The target was a RusA family crossover junction endodeoxyribonuclease from Chloroflexota.

Target sequence: MRQSHKSSEYRIVIPGKAVSFRSPKSGGYKAMIQEVAKRIFVKPIIGDTVEVRLDYFHLSRRRMDMDNIAKCVLDALNGIAYADDRQVRLQAATAYSLASVVFVEQGVVDLIKPLAQYEEYLFIRIREVRSTI

Starting minibinder (92 residues): MKNIKKIEKLHKKYIKLGKDEKTSKKEVKKIAKKMIKSLKKIKVKKDEKIEELFKEIEKLFKAVSKDEEYEKLEIIANMRLLLARFLDILEQ

A model of the two together, with the target as the first chain:
């Protein structure tokens, strides 16, 4: 496997509490994500498959509704990061409670760096997956 | 003694340090060293998770003590992760 070239992975940090798709606040949260994403994506990813990874760092002790948070985020990115949400064939959404239990993926320094400036934040990683069979 | 409340206050303290452009890396290292020494004094029941945590504490203490390539924000981020793992242990 060749690993001599840089992956085209896009990274977005959204400060604050993540919002469920079902929340009355979801429209405002989507708008904030869209504003940030428009600065990063000049044009949507065209390829067949897009991977979206969500890592939510929060201070709550209650279980996060990551499915509905992910739905909100994917809806906000539609038409900006990708043209059609059917391109999103791979997704992962993980919650990290800073009040209790923390599981952090090894080797991603950028993932934890926003801890120095934000109490809570959502980390969004978006990449095109090129090797499909 | 309210260790959980104390750790919550430390999270906020580190956020303030991360946002304060006037706070130097040297000052952050000093605060981190004091916190690490304080955490090492807390008596907890020994098991595998606690032993790994103390190994990580020693590793971070060495990195903070030496002239290493850790930036101010990286030190702060790692201290917050350490606090969160300590909370996990304290709530057993």
């Amino acid at each position: 496997m060749r690993q001599s070239h840089k992956s085209s992975e896009y990274r977005i940090v959204i400060p604050g509490k993540a919002v469920s798709f079902r929340s009355p606040k979801s429209g405002g949260y989507k708008a904030m994500i869209q504003e940030v994403a428009k600065r990063i994506f000049v044009k949507p990813i065209i390829g067949d498959t897009v991977e979206v990874r969500l890592d939510y760092f929060h201070l709550s002790r209650r279980r996060m509704d990551m499915d509905n948070i992910a739905k909100c985020v994917l809806d906000a990115l539609n038409g900006i990061a990708y043209a059609d949400d059917r391109q999103v064939r791979l997704q992962a959404a993980t919650a990290y409670s800073l009040a209790s239990v923390v599981f952090v993926e090894q080797g991603v320094v950028d993932l934890i760096k926003p801890l120095a400036q934000y109490e809570e934040y959502l980390f969004i990683r978006i990449r095109e997956v090129r090797s499909t069979i | 003694m309210k260790n959980i409340k104390k750790i919550e206050k430390l999270h906020k303290k580190y956020i303030k340090l991360g946002k304060d452009e006037k706070t130097s890396k040297k000052e952050v290292k000093k605060i981190a060293k004091k916190m690490i020494k304080s955490l090492k004094k807390i008596k907890v029941k020994k098991d595998e998770k606690i032993e790994e945590l103390f190994k990580e504490i020693e590793k971070l203490f060495k990195a903070v003590s030496k002239d290493e390539e850790y930036e101010k924000l990286e030190i702060i981020a790692n201290m917050r992760l350490l606090l969160a793992r300590f909370l996990d242990i304290l709530e057993q």

All structures and effects on binding below are a prediction model's presumably reasonable guesses, and none was measured.

The first mutant carried R80S in helix 4 of the binder. R80 hydrogen-bonded to the backbone of target L115, Y118 and E119 and also lay against L115. For the R80S mutant, predicted affinity for the target fell steeply relative to the starting design. The mutant could not be placed reliably on the target. Serine was probably too short to reach the backbone atoms that the long, hydrogen-bond-donating arginine had bridged. The starting sequence remained the working design.

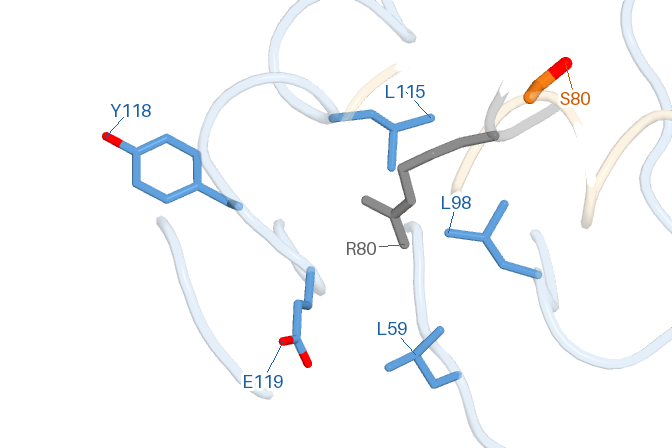
R80S is shown with the old side chain in gray, the new one in orange, and target L59, L98, L115, Y118 and E119 in blue. Here and below, any dashes link polar atoms that lie close in one sampled model; the discussion ignores those that don't recur across predictions.

The next mutant combined I15V in helix 1 with E91R in helix 4. Binder I15 rested against target Q117, Y118 and E119, and binder E91 formed a salt bridge with target R61. Considered together, the mutations greatly improved predicted binding. V15 kept the same partners, while R91 lay against target R61, despite their like charges, and hydrogen-bonded to the backbone of target A99. The smaller valine may have eased the fit, and the new hydrogen bond may have outweighed the lost salt bridge, but this mutant could not separate the two effects. Both mutations entered the working design.

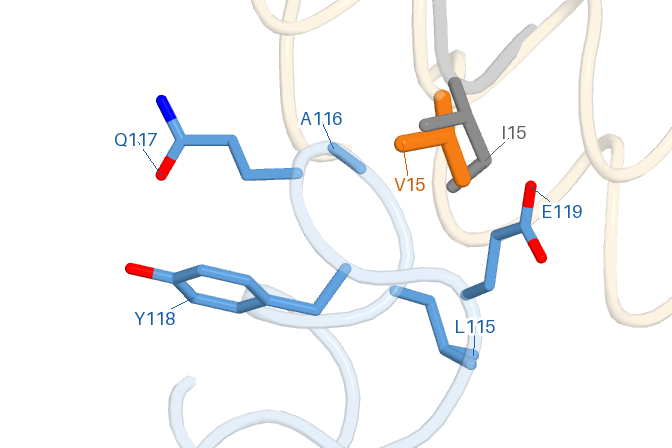
I15V is shown beside target residues L115 to E119.

L73S and R91Q were then made together in helix 4. Binder L73 contacted target K113, A116 and Q117, and R91 engaged target R61 and A99. Placed in the working design, the pair seemed highly unfavorable to modelled binding. No dependable binding mode emerged. Serine offered little of leucine's nonpolar surface, and glutamine may have been too short to preserve the backbone hydrogen bond, so either could have been responsible. Neither was kept.

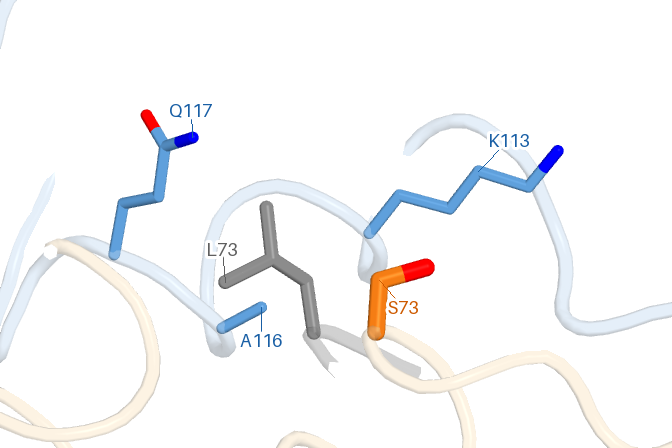
L73S is shown with target K113, A116 and Q117.

V15W put tryptophan in place of the valine that touched target Q117, Y118 and E119. The result was predicted to be a far poorer binder than the working design. Its position on the target was uncertain, but a plausible explanation was that the space beside this stretch of the target could not hold a bulky indole ring. V15 was retained.

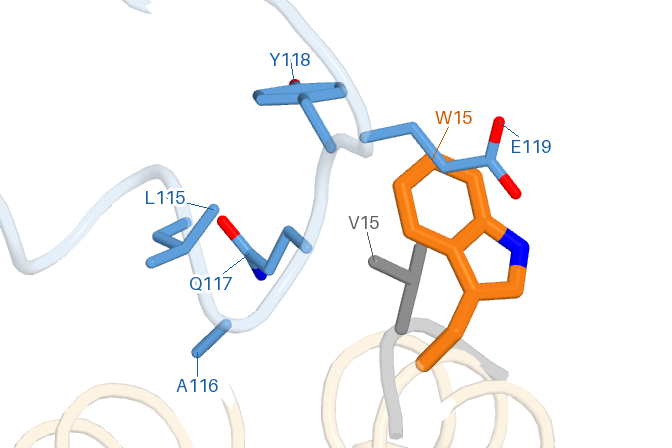
V15W is shown next to target residues L115 to E119.

K12F and L81F introduced a phenylalanine into each of helices 1 and 4. Binder K12 lay against target E119, and L81 against the hydrophobic target residues I112 and L115. For this double mutant, computed affinity dropped far below that of the working design. F12 contacted target L59 and E119, while F81 reached target V102, V104 and I112 but no longer L115. Binder A84 gained target V102. However, binder V15 lost target Q117, and target K113 lost both its salt bridge with binder E71 and its contact with binder L73. One or both rings may have made new contacts at the expense of the fit along the target helix. The pair was discarded.

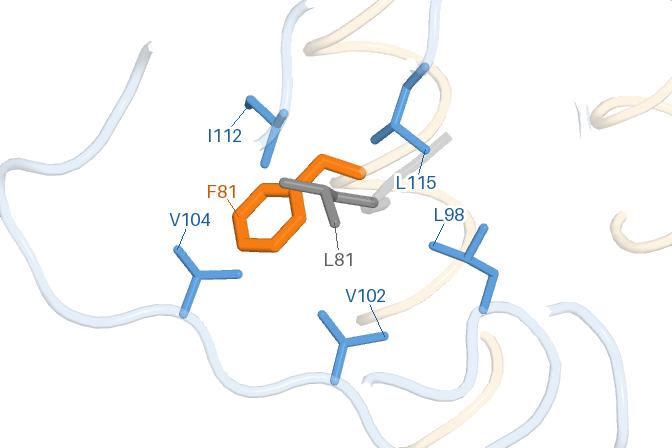
L81F is shown among target L98, V102, V104, I112 and L115.

Another mutant paired G18K with D88Q. Binder G18, in helix 1, only grazed target A116 and Q117, whereas D88, in helix 4, sat against target loop residues S100 and V101. Taken together, these mutations greatly worsened predicted binding, and the complex was too uncertain for contacts to be assigned. Lysine may have crowded a spot where glycine had no side chain, or the longer, neutral glutamine may have suited the loop less well. The working design was unchanged.

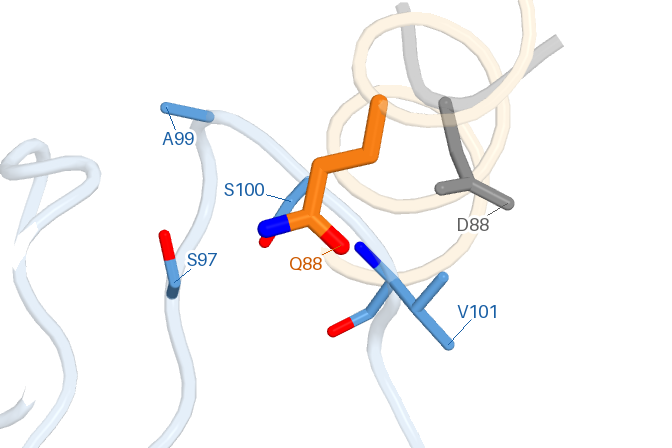
D88Q, overlaid on the earlier design's pose, is shown with target S97, A99, S100 and V101.

L73E and E74D altered neighboring residues of helix 4. L73 touched target K113, A116 and Q117, and E74 touched target V109. In the working design, the combination appeared strongly unfavorable to computed binding. It yielded no well-defined complex. Although glutamate could in principle pair with target K113, its charge was probably a poor substitute for leucine beside target A116. Shortening binder residue 74 may also have cost the contact with target V109. Both mutations were dropped.

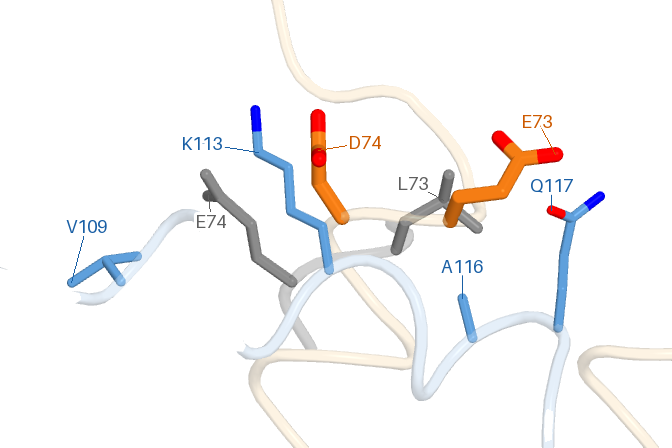
L73E and E74D are shown with target V109, K113, A116 and Q117.

E71D was next combined with L73F. E71, in a binder loop, made a salt bridge with target K113, which binder L73 also contacted along with target A116 and Q117. With these mutations, the binder was expected to be much weaker than the working design. No trustworthy placement was obtained. Both changes preserved general chemical character, so geometry was the likelier problem: aspartate had less reach than glutamate, and phenylalanine was larger and flatter than leucine. Neither was carried forward.

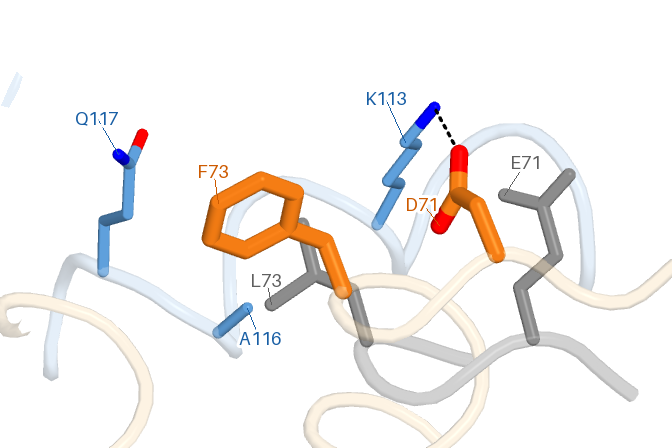
L73F and E71D are shown near target K113, A116 and Q117.

E74Y alone replaced the helix 4 glutamate that leaned on target V109. For the E74Y mutant, predicted affinity fell sharply relative to the working design. The binding mode was unresolved, so no new contacts could explain the loss. The rigid ring may simply have been hard to accommodate, even beside a hydrophobic valine. E74 stayed.

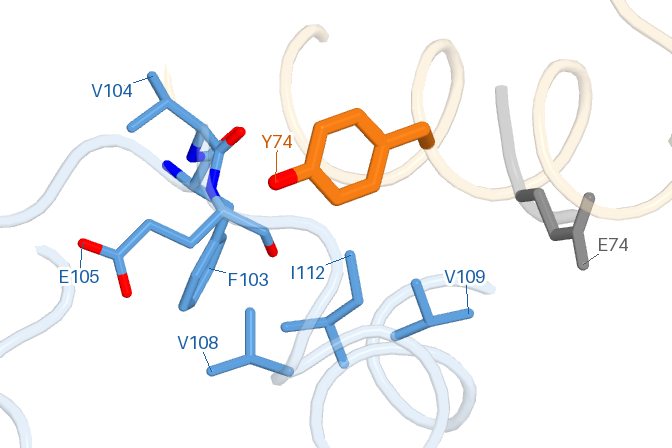
E74Y is shown with target F103, V104, E105, V108, V109 and I112.

Y14W and G18A enlarged two residues of helix 1. Binder Y14 made only marginal contact with target A116, as G18 did with target A116 and Q117. Considered as a pair, the mutations severely worsened modelled binding. The mutant found no convincing position on the target. Light contact need not mean spare room, and added bulk at either site may have kept helix 1 from settling against the target. The pair was rejected.

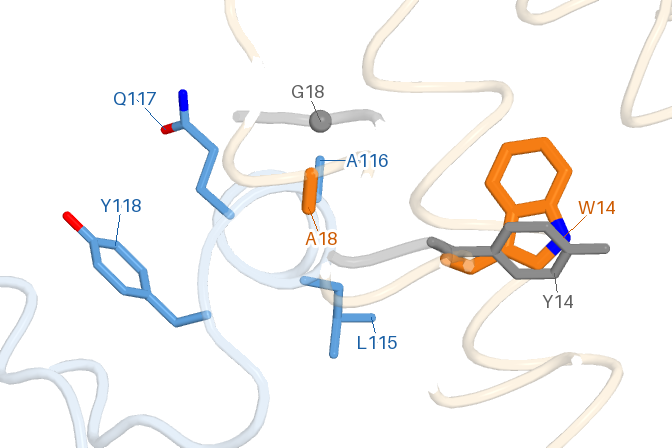
G18A and Y14W, overlaid on the earlier design's pose, are shown with target residues L115 to Y118.

N78S shortened a helix 4 residue that merely brushed target I112. When placed in the working design, it seemed very unfavorable to predicted binding. No reliable complex was obtained, and the slight original contact did not account for so large an effect. N78 was kept.

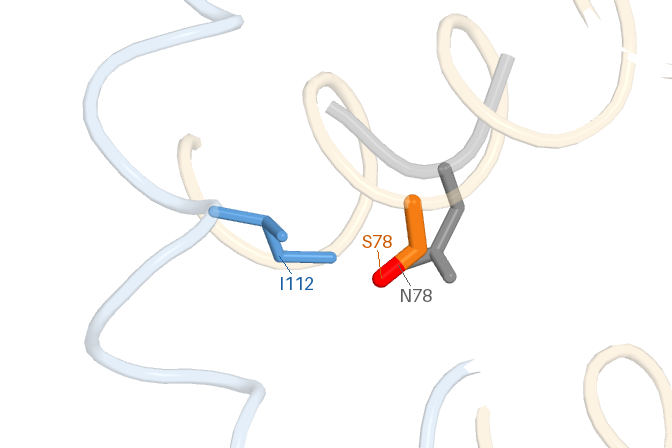
N78S is shown beside target I112.

K26D reversed a charge in helix 2, at a binder position with no persistent contact with the target. This mutant was predicted to be a better binder than the working design. D26 likewise made no lasting contact, so the interface did not explain the gain. An indirect effect on the helix or on the charge balance of this lysine-rich binder was possible. K26D joined I15V and E91R in the working design.

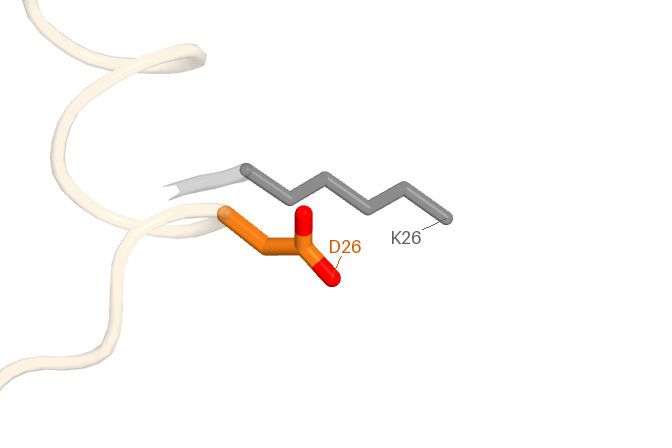
K26D is shown with no target residue close enough to be drawn.

K12R and E71R followed. In the updated working design, binder K12 rested on target E119, and binder E71 only lightly touched target K113. For the double mutant, expected affinity declined steeply, and the arrangement of the complex was uncertain. R71 may have been repelled by target K113, or the broader tip of R12 may have fitted poorly against target E119 despite the conserved charge. Neither mutation was adopted.

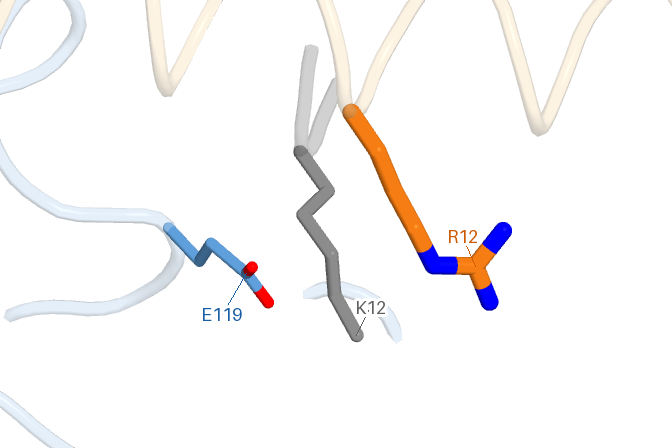
K12R, overlaid on the earlier design's pose, is shown with target E119.

S65D was paired with R91E, which restored the starting residue. Binder S65, in helix 3, had no consistent target partner, while R91 lay against target R61 and A99 and hydrogen-bonded to the A99 backbone. Together, the mutations made computed binding much worse. D65 also lacked a steady partner, and E91 regained the salt bridge with target R61 but gave up the contacts with A99. This suggested that the backbone hydrogen bond and packing were worth more than charge pairing here, although an indirect cost of S65D could not be excluded. S65 and R91 were retained.

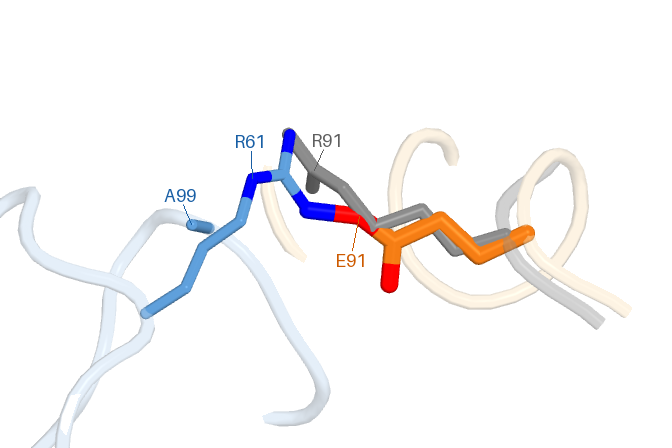
R91E is shown with target R61 and A99.

L81M exchanged the helix 4 leucine that sat on target I112 and L115 for a longer, unbranched side chain. In the working design, it appeared highly unfavorable to predicted binding. M81 kept both partners and added target V104, and binder A77 gained target K113, so lost contacts were not the explanation. As L81F had also hinted, the compact, branched shape of leucine may have matched this hydrophobic patch better than side chains that reached farther. L81 remained.

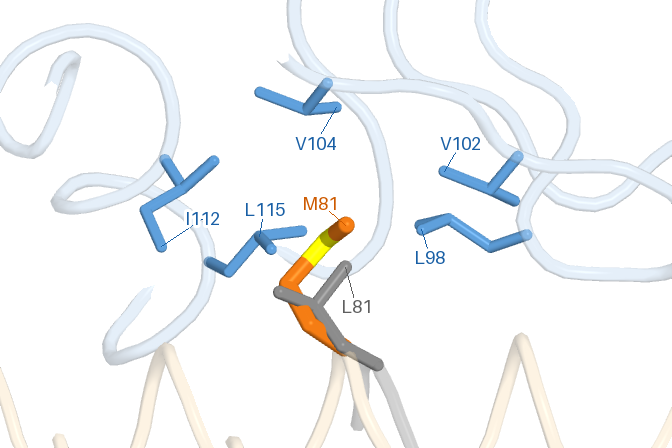
L81M is shown among target L98, V102, V104, I112 and L115.

L73Y replaced the helix 4 leucine that now contacted target A116 and Q117. The mutant was modelled as a far poorer binder than the working design. Y73 touched target K113 instead, and the binder shifted. Binder A77, N78 and L81 gained target L115, F103 and V101, respectively, while binder H11, K12 and V15 lost their packing against target L59, E119 and Q117. The ring probably did not fit the leucine site and displaced the binder at the expense of helix 1. The mutation was not kept.

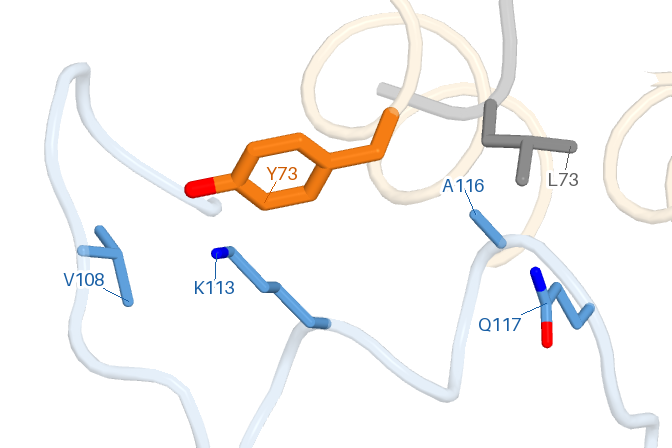
L73Y is shown with target V108, K113, A116 and Q117.

V15I restored the starting isoleucine where binder V15 met target Q117, Y118 and E119. For the V15I mutant, predicted affinity fell far below that of the working design. I15 touched the same residues, but packing was lost between binder H11 and target L59, binder R80 and target E119, and binder R91 and target R61. One extra carbon apparently sufficed to loosen the fit elsewhere, in keeping with the V15W result. This single reversion indicated that valine mattered in its own right, and V15 was retained.

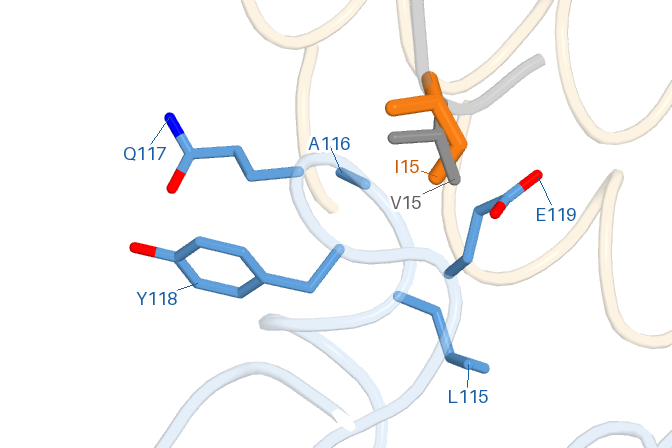
V15I is shown beside target residues L115 to E119.

The best design overall carried I15V, K26D and E91R. It was predicted to bind far better than the starting design, and its interface was modelled with confidence.

Final sequence: MKNIKKIEKLHKKYVKLGKDEKTSKDEVKKIAKKMIKSLKKIKVKKDEKIEELFKEIEKLFKAVSKDEEYEKLEIIANMRLLLARFLDILRQ

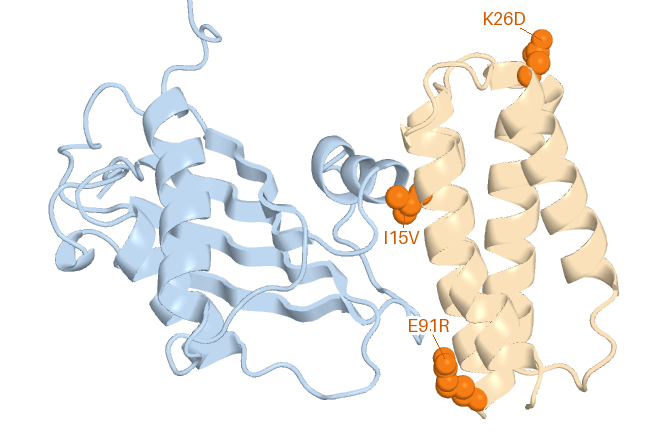
The whole final complex is shown with the target in pale blue, the binder in pale orange, and the side chains that differ from the start as orange spheres.

Overall, the predictions favored a close fit of binder helices 1 and 4 against target residues I112 to E119 and the loop from L98 to V101. On helix 4, they favored arginine at position 80, which hydrogen-bonded to the target backbone, and leucine at positions 73 and 81, against target A116 and Q117 and target I112 and L115, respectively. Arginine also appeared preferable at binder position 91, where it reached the backbone of target A99, although this position was never changed alone. Helix 1 called for the small, branched valine at position 15, accompanied by H11 against target L59 and the L98 backbone, K12 against target E119, and K19 against target Q117. Binder E74 and N78 were best left in place, as were K12, Y14, G18, E71 and D88 on the weaker evidence of double mutants. Aspartate at binder position 26 helped from outside the interface. The predictions disfavored extra bulk at binder position 15, aromatic or polar replacements at 73, longer or aromatic side chains at 81, and shortening of R80.